Substitutions in a minibinder against an ArsR family regulator

The target was a DNA-binding transcriptional regulator of the ArsR family, from Pseudonocardiaceae.

Target sequence: MNRPRIVRNLGDLDVVFGALAHPTRREIVLVLHDRGGEVTAGDLAARFEQSWPTTTRHLTVLVDSGLVTVRKSGRERLYRLDRDKLVGGLGLWLHKVEIGVVDHRRRESGQ

Starting binder sequence: SMRETFKELLKLIYDLFENGIGDPSEIFRLLIAIYRIAKAINDPELIEAAEDYIKEFEEEVKKRQ

In silico complex, binder last:
């Protein structure tokens, strides 16, 4: 087991949390789920009545986090939600936060 | 703020559940994790928010039976 790489992978999951901190990005995730499959940035922008530059910035953050994948098809970029990464990343991150908080509280309370 | 971030996460997790992402046991564990964090940091507003989402989750699961 390569412990430094595993620690880095858990740290990379903290990036998932940051990506979902913005309400628009959360809405994009839900639209991608609802549509299923692949969606263009134009279709997303139209659904949110947001500008192309704003939508593209949010999609870039989501892609960089690994929550969304992108591929080119002709002139279009197609975006897809990685459902397992979303649920798994939140679960691992929240578990780690819970352990840290509980451990701190035990020392504080003398337990 | 940490409280507002976790409150937004509660909303997201429940929205994912309503849209069929994650099975009910996975969703429940996520909600419980935030509840336990809220209790551990002794944040009454976050505790109440987590309790409200857990109650709604449990009611929705019962309706699906």
């Amino acid at each position: 087991m390569n412990r430094p790489r595993i620690v880095r992978n858990l740290g990379d999951l903290d990036v998932v949390f940051g990506a979902l901190a913005h309400p628009t990005r959360r809405e994009i995730v839900l639209v991608l789920h609802d549509r299923g499959g692949e969606v263009t940035a134009g279709d997303l922008a139209a659904r949110f009545e947001q500008s192309w530059p704003t939508t593209t910035r949010h999609l870039t953050v989501l892609v960089d986090s690994g929550l969304v994948t992108v591929r080119k098809s002709g002139r279009e970029r197609l975006y897809r939600l990685d459902r397992d990464k979303l649920v798994g990343g939140l679960g691992l991150w929240l578990h780690k936060v819970e352990i840290g908080v509980v451990d701190h509280r035990r020392r504080e309370s003398g337990q | 703020s940490m409280r507002e971030t976790f409150k937004e996460l509660l909303k997201l997790i429940y929205d994912l559940f309503e849209n069929g992402i994650g099975d009910p046991s996975e969703i429940f564990r996520l909600l419980i994790a935030i509840y336990r964090i809220a209790k551990a940091i002794n944040d009454p507003e976050l505790i109440e928010a987590a309790e409200d989402y857990i109650k709604e989750f449990e009611e929705e699961v019962k309706k699906r039976q």

All structures and binding outcomes here were predicted by computer, and none was measured.

The first variant carried A33K and E59K. In the starting binder, the initial parent, Ala33 on helix 2 touched target Leu94, while Glu59 on helix 3 had no steady contact. Predicted binding was preserved, and the parent was kept. Lys33 retained the contact, reached target His95 and formed a salt bridge with target Glu98, so a longer side chain apparently fitted without adding much.

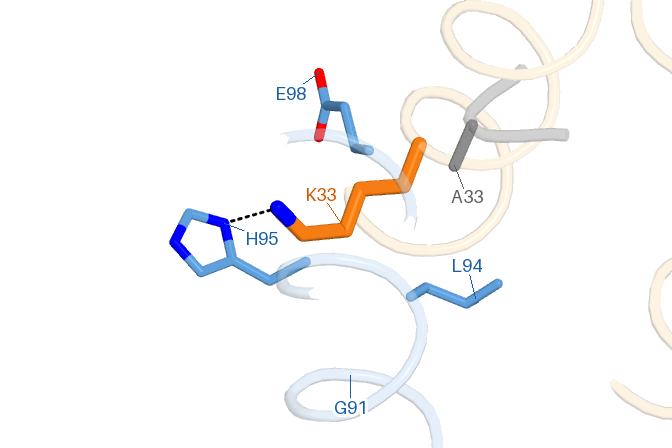
A33K, with the old side chain in gray, the new one in orange, and target Gly91, Leu94, His95 and Glu98 in blue. Here and below, any dashes link polar atoms that lie close in one sampled model; only those that persist from model to model count as bonds in the text.

L16A and I37L changed binder Leu16 on helix 1, which touched target Leu86, and Ile37 on helix 2, which touched target Val97 and Glu98. The pair seemed to hurt predicted binding greatly and was dropped. The binder could not be placed reliably. Shortening the leucine may have left a hydrophobic gap, though I37L could also have contributed.

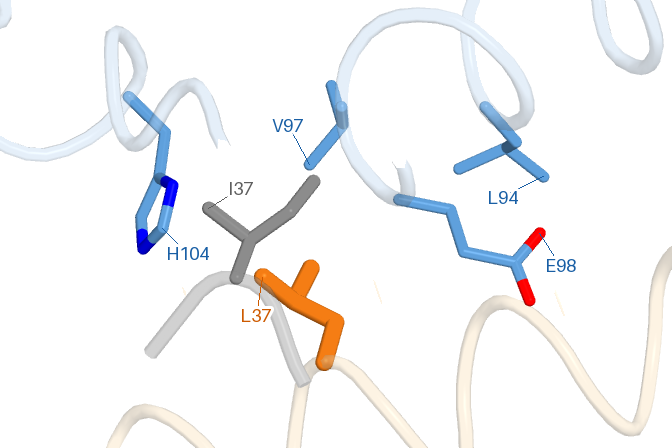
I37L with target Leu94, Val97, Glu98 and His104.

E8P and L16V replaced binder Glu8 on helix 1, salt-bridged to target Arg26, and the leucine against target Leu86. Modelled binding came out weaker than for the parent, which stayed. The bound arrangement was uncertain, but proline disrupts helices and valine is shorter and less helix-friendly than leucine, so either could have been responsible.

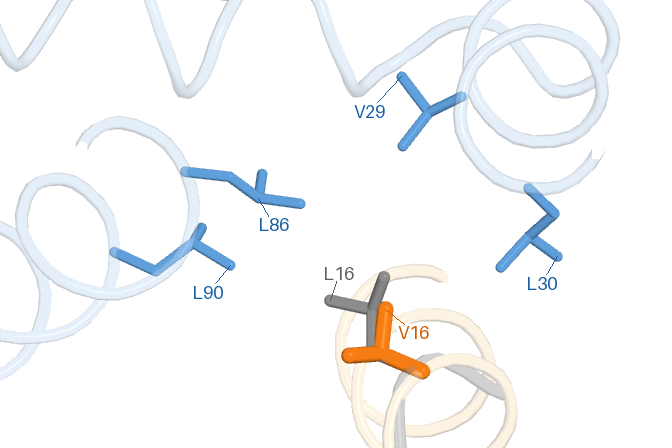
L16V, laid onto the parent's pose, with target Val29, Leu30, Leu86 and Leu90.

I21V shortened the binder loop residue resting on target His33, and R36L replaced the helix 2 arginine salt-bridged to target Glu98. Predicted binding was severely impaired, and neither was kept. No dependable pose emerged. Reduced loop packing and the loss of a charge pair were both plausible causes.

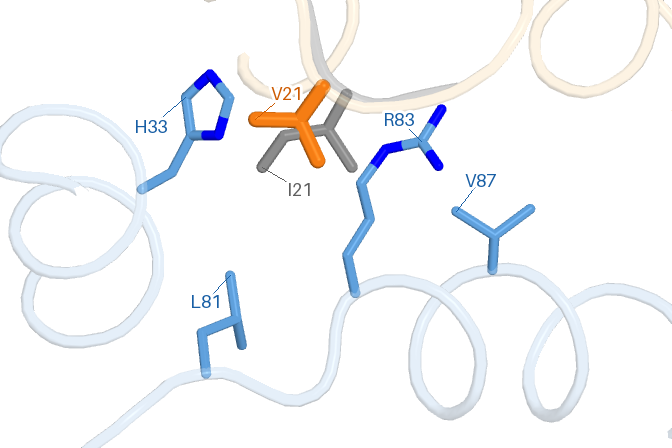
I21V, laid onto the parent's pose, with target His33, Leu81, Arg83 and Val87.

E8D shortened the acid paired with target Arg26, while E48K reversed a helix 3 charge with no steady target partner. The pair looked neutral in the prediction and was not adopted. Asp8 kept the salt bridge, although binder positions 8 and 12 stopped packing against that arginine. Either acid seemed able to supply the charge.

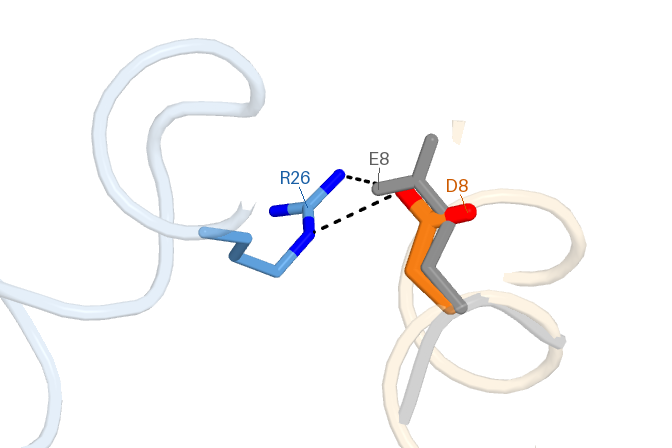
E8D with target Arg26, the parent laid onto the new pose.

N19H and L30M changed binder Asn19 on helix 1, which had a backbone hydrogen bond with target His33, and binder Leu30 on helix 2, which touched target Leu90 and Leu94. Computed binding came out stronger, and this variant became the parent. His19 packed against target His33, while Met30 kept both leucine contacts and added target Gly91. Fuller packing at either site could have explained the gain.

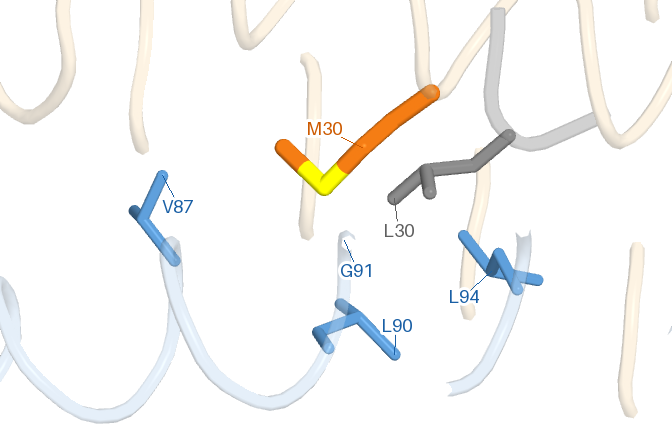
L30M with target Val87, Leu90, Gly91 and Leu94.

D15L and L16A altered neighbors on binder helix 1: Asp15, without a steady contact, and Leu16, against target Leu86. Predicted binding was greatly impaired, so the parent stood. The complex could not be modelled with confidence. A second large loss involving L16A suggested that the leucine mattered, although it was again changed alongside another residue.

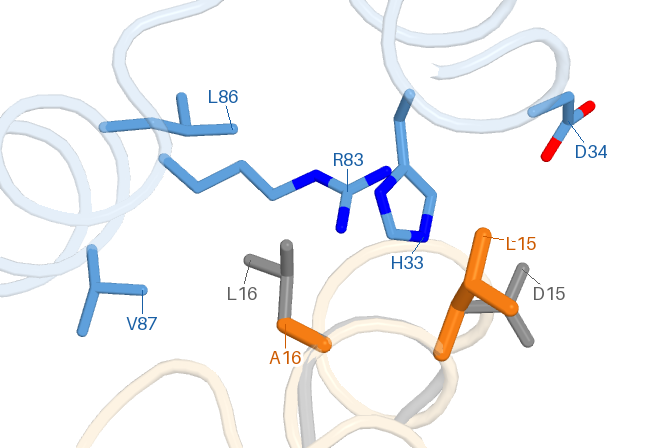
D15L and L16A, laid onto the parent's pose, with target His33, Asp34, Arg83, Leu86 and Val87.

L9F enlarged the helix 1 leucine touching target Trp93, and N42T changed a loop residue that grazed target Arg105. The pair seemed to leave modelled binding about level and was set aside. Phe9 touched target Leu90 as well as Trp93, and Thr42 hydrogen-bonded to target Arg105. Added contacts alone evidently did not ensure a gain.

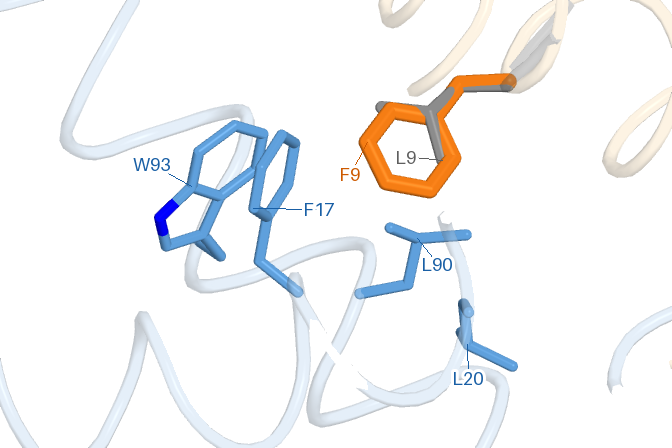
L9F with target Phe17, Leu20, Leu90 and Trp93, the parent laid onto the new pose.

L12F replaced a helix 1 leucine that now only brushed target Leu90, and M30L reverted the methionine lying against target Leu90, Gly91 and Leu94. Predicted binding came out far stronger, making this the new parent. Phe12 reached target Leu20, Arg26, Leu30 and Leu86, while binder Leu30 touched target Leu90. Binder His19 also gained a hydrogen bond to target Asp34, and Ile37 a contact with target Leu94. The aromatic ring probably filled a largely hydrophobic pocket better than leucine had, though the reversion may have contributed.

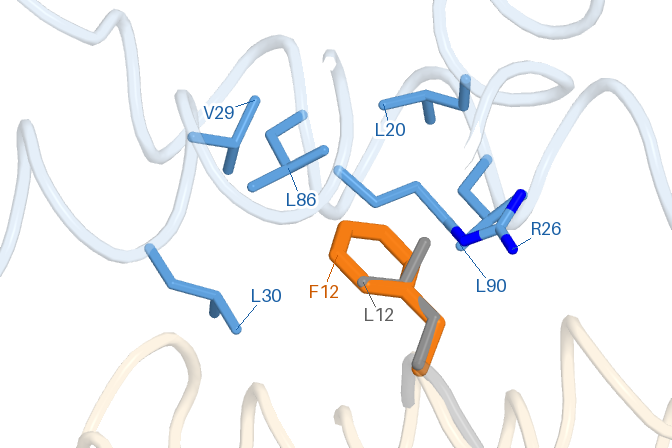
L12F with target Leu20, Arg26, Val29, Leu30, Leu86 and Leu90, the parent laid onto the new pose.

D15Q and A33L changed binder Asp15, now against target Leu30, and Ala33, against target Leu94. Computed binding was preserved, and the parent remained. Gln15 kept its contact, and Leu33 added target Gly91 and His95, suggesting spare room that did not need filling.

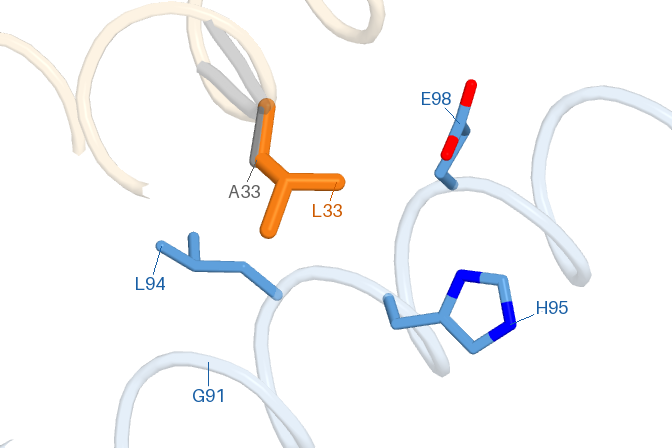
A33L with target Gly91, Leu94, His95 and Glu98.

L9M and L16Y replaced binder Leu9, then touching target Phe17 and Trp93, and Leu16, touching target Leu86. They seemed to hurt predicted binding badly and were discarded. Met9 added target Leu94, and Tyr16 spread across target Leu30, His33, Leu86 and Val87, with a backbone hydrogen bond to His33. However, binder Ile13 lost target Leu90, and His19 lost its bond to target Asp34. The bulky tyrosine may have displaced its neighbors.

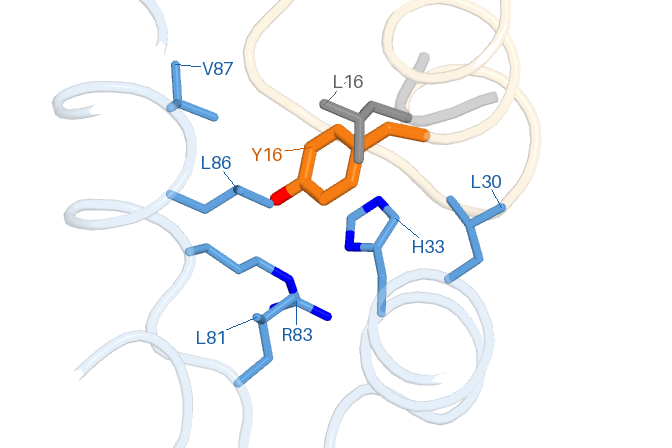
L16Y with target Leu30, His33, Leu81, Arg83, Leu86 and Val87.

T5D changed the helix 1 threonine touching target Phe17, alongside A33L at the alanine touching target Leu94. Modelled binding came out about equal to that of the parent, which was retained. Asp5 had no steady contact, while Leu33 again added target Gly91 and His95. The threonine contact therefore appeared dispensable.

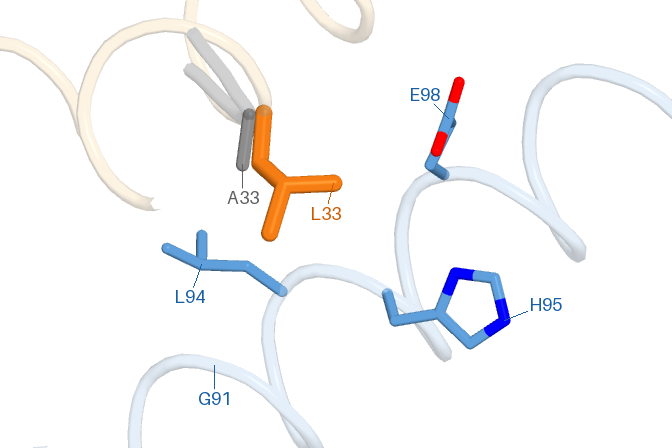
A33L beside target Gly91, Leu94, His95 and Glu98.

D23T altered a loop residue with no steady target partner, and A33L again replaced the alanine against target Leu94. Predicted binding was preserved, and neither was carried forward. Thr23 found no lasting contact, and Leu33 touched target Gly91 and Leu94, consistent with a permissive position.

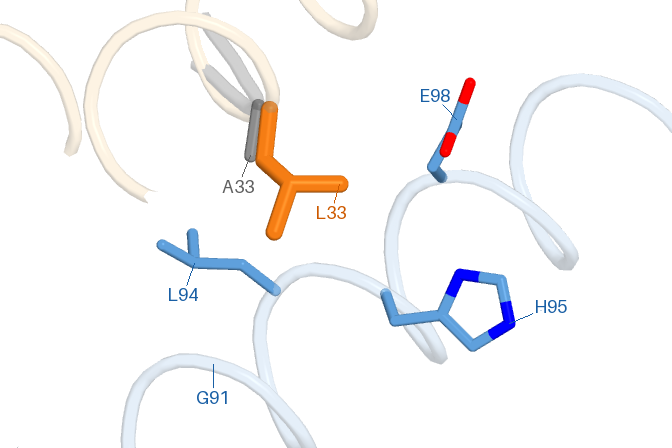
A33L shown with target Gly91, Leu94, His95 and Glu98.

F12Y added a hydroxyl to the ring among target Leu20, Arg26, Leu30 and Leu86, while I21L reshaped the loop residue on target His33. The pair seemed to hurt computed binding and was dropped. Tyr12 hydrogen-bonded to the backbone of target Arg26 but lost Leu20 and Leu86, while Leu21 added target Arg83 and Leu86. Binder Leu9, Ile13 and Asp15 also lost contacts. Satisfying the hydroxyl may have drawn the ring out of its pocket, or the loop may have shifted the helix.

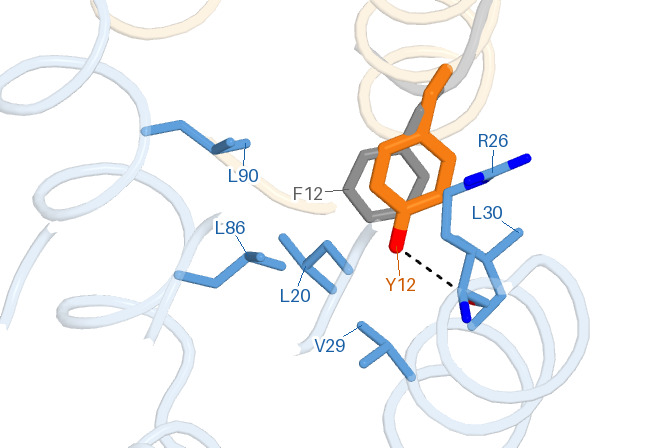
F12Y with target Leu20, Arg26, Val29, Leu30, Leu86 and Leu90.

E26M and L30Y changed binder helix 2, where Glu26 touched target Val87 and Leu30 touched target Leu90. Predicted binding came out far weaker, and the parent stayed. Met26 kept its contact. Tyr30 left target Leu90 for Val87, Gly91 and Leu94, hydrogen-bonding to the Val87 backbone. Binder Phe6, Ile13 and Leu16 lost target Leu94, Leu90 and Leu86, respectively, suggesting that the large ring wedged the surfaces apart.

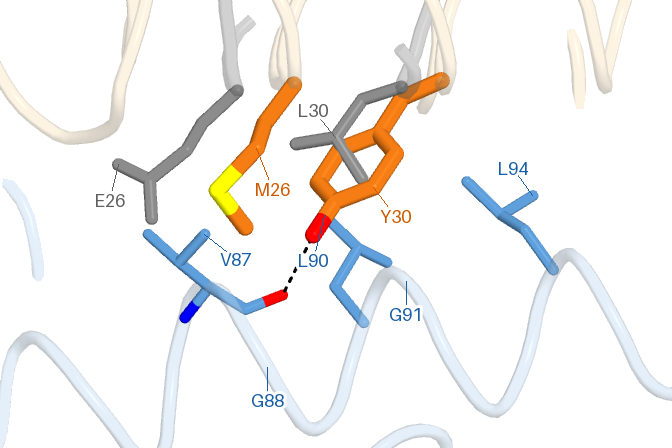
L30Y and E26M with target Val87, Gly88, Leu90, Gly91 and Leu94.

E26Y and R36Q replaced the helix 2 residues lying against target Val87 and Glu98, respectively. Modelled binding was greatly impaired, and both were rejected. Tyr26 packed against target Val87 and Gly91 and hydrogen-bonded to their backbone, while Gln36 moved to target Val101. Binder Leu30 traded target Leu90 for Leu94, and binder Phe6 and Ile13 lost packing. Either substitution could have pulled the hydrophobic face out of register.

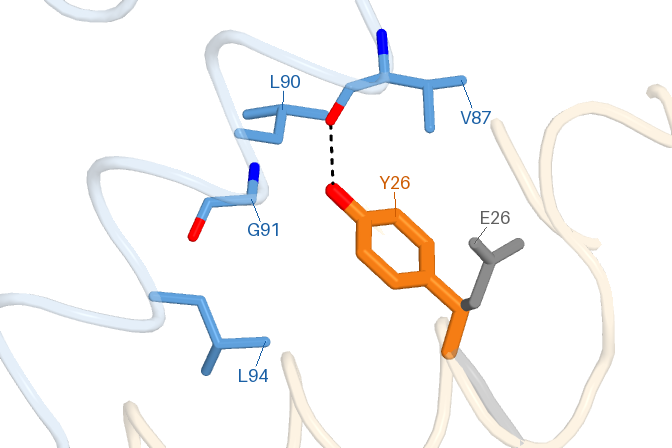
E26Y with target Val87, Leu90, Gly91 and Leu94, the parent laid onto the new pose.

D15Q changed the aspartate against target Leu30, and E45K reversed a helix 3 charge lacking a steady contact. They appeared neutral for predicted binding, leaving the parent in place. Gln15 kept the contact and Lys45 gained none, so neither acid seemed essential.

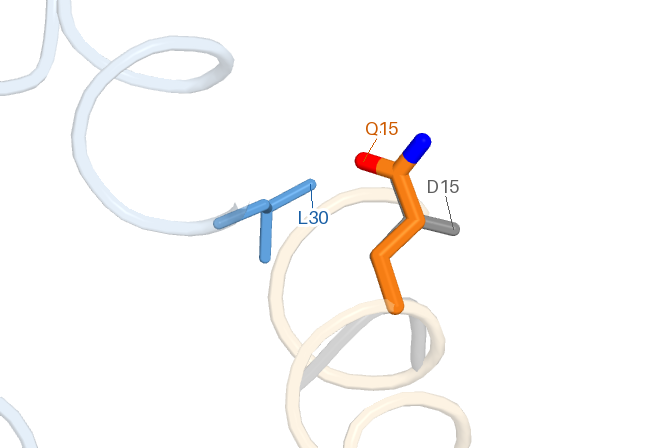
D15Q with target Leu30.

H19V and L30E replaced binder His19, which touched target Leu30 and hydrogen-bonded with target His33 and Asp34, and binder Leu30, against target Leu90. Computed binding came out far weaker, and the variant was dropped. Val19 held target His33 but lost Asp34 and Leu30. Glu30 left target Leu90 for Gly91 and Leu94, bonding to the Gly91 backbone, while binder Ala33 and Ile37 lost target Leu94. Placing a charge on a hydrophobic surface was probably costly, as losing the histidine may have been.

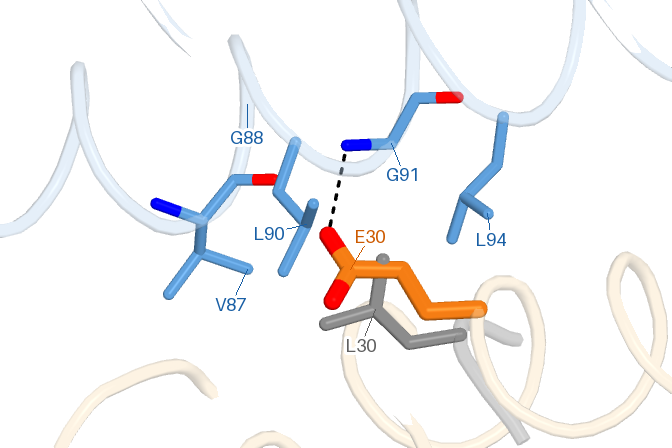
L30E with target Val87, Gly88, Leu90, Gly91 and Leu94.

I21H changed the loop residue on target His33, and K39D a helix 2 lysine that had a backbone hydrogen bond with target Arg105. Predicted binding was impaired, and the parent was kept. Both new residues only skimmed those partners. Binder Leu16 took over contacts with target Leu30 and His33 from His19, and Ile13 lost target Leu90. Looser contacts at the edges may have let helix 1 slip.

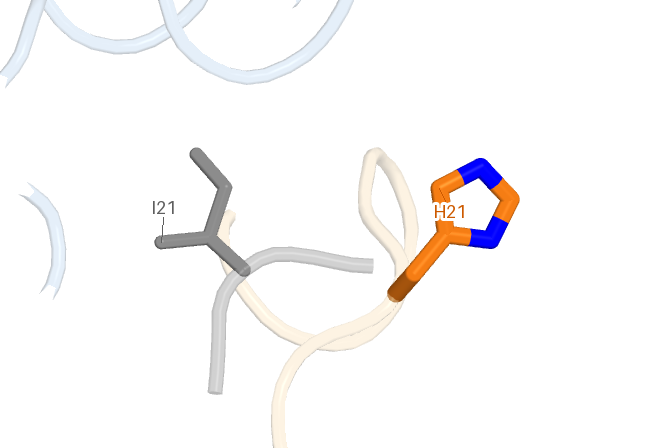
I21H, the parent laid onto the new pose, with no target residue near enough to draw.

The best design overall came from the L12F and M30L variant. It differed from the start only by L12F and N19H, and was predicted to bind far better, with a confidently modelled interface.

Final binder sequence: SMRETFKELLKFIYDLFEHGIGDPSEIFRLLIAIYRIAKAINDPELIEAAEDYIKEFEEEVKKRQ

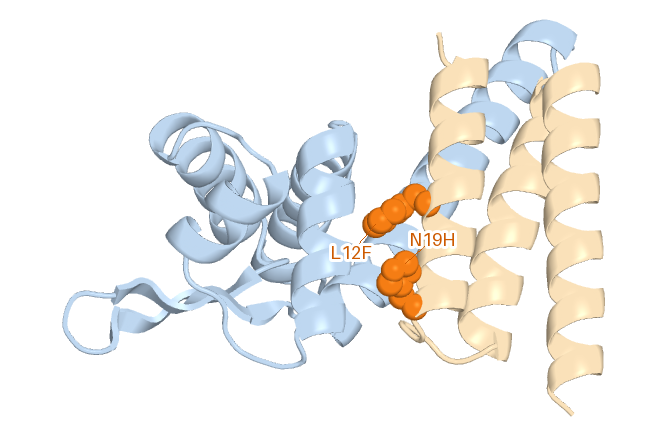
The final complex, with the target in pale blue, the binder in pale orange and the side chains that differ from the start as orange spheres.

The predictions favored a closely fitted hydrophobic face on binder helices 1 and 2, although paired substitutions left each residue's share an inference. At its center were phenylalanine at 12, among target Leu20, Arg26, Leu30 and Leu86; leucine at 16, against target Leu86; and leucine or methionine at 30, against target Leu90. Binder Phe6, Leu9, Ile13, Ile34, Ile37, Ala40 and Ile41 extended this nonpolar surface. Around it, the predictions favored histidine at 19 near target Asp34, isoleucine at 21 on target His33, an acid at 8 for target Arg26, and retaining binder Glu26 and Arg36 beside target Val87 and Glu98.

Binder positions 5 and 33, glutamine at 15 and the tested helix 3 sites offered latitude without predicted gain. The changes to avoid, by these predictions, were shrinking Leu16, putting tyrosine at 12, 16, 26 or 30, placing an acid at 30, and replacing Ile21 or Arg36. New hydrogen bonds did not appear to compensate for disturbed hydrophobic packing, especially against target Leu90.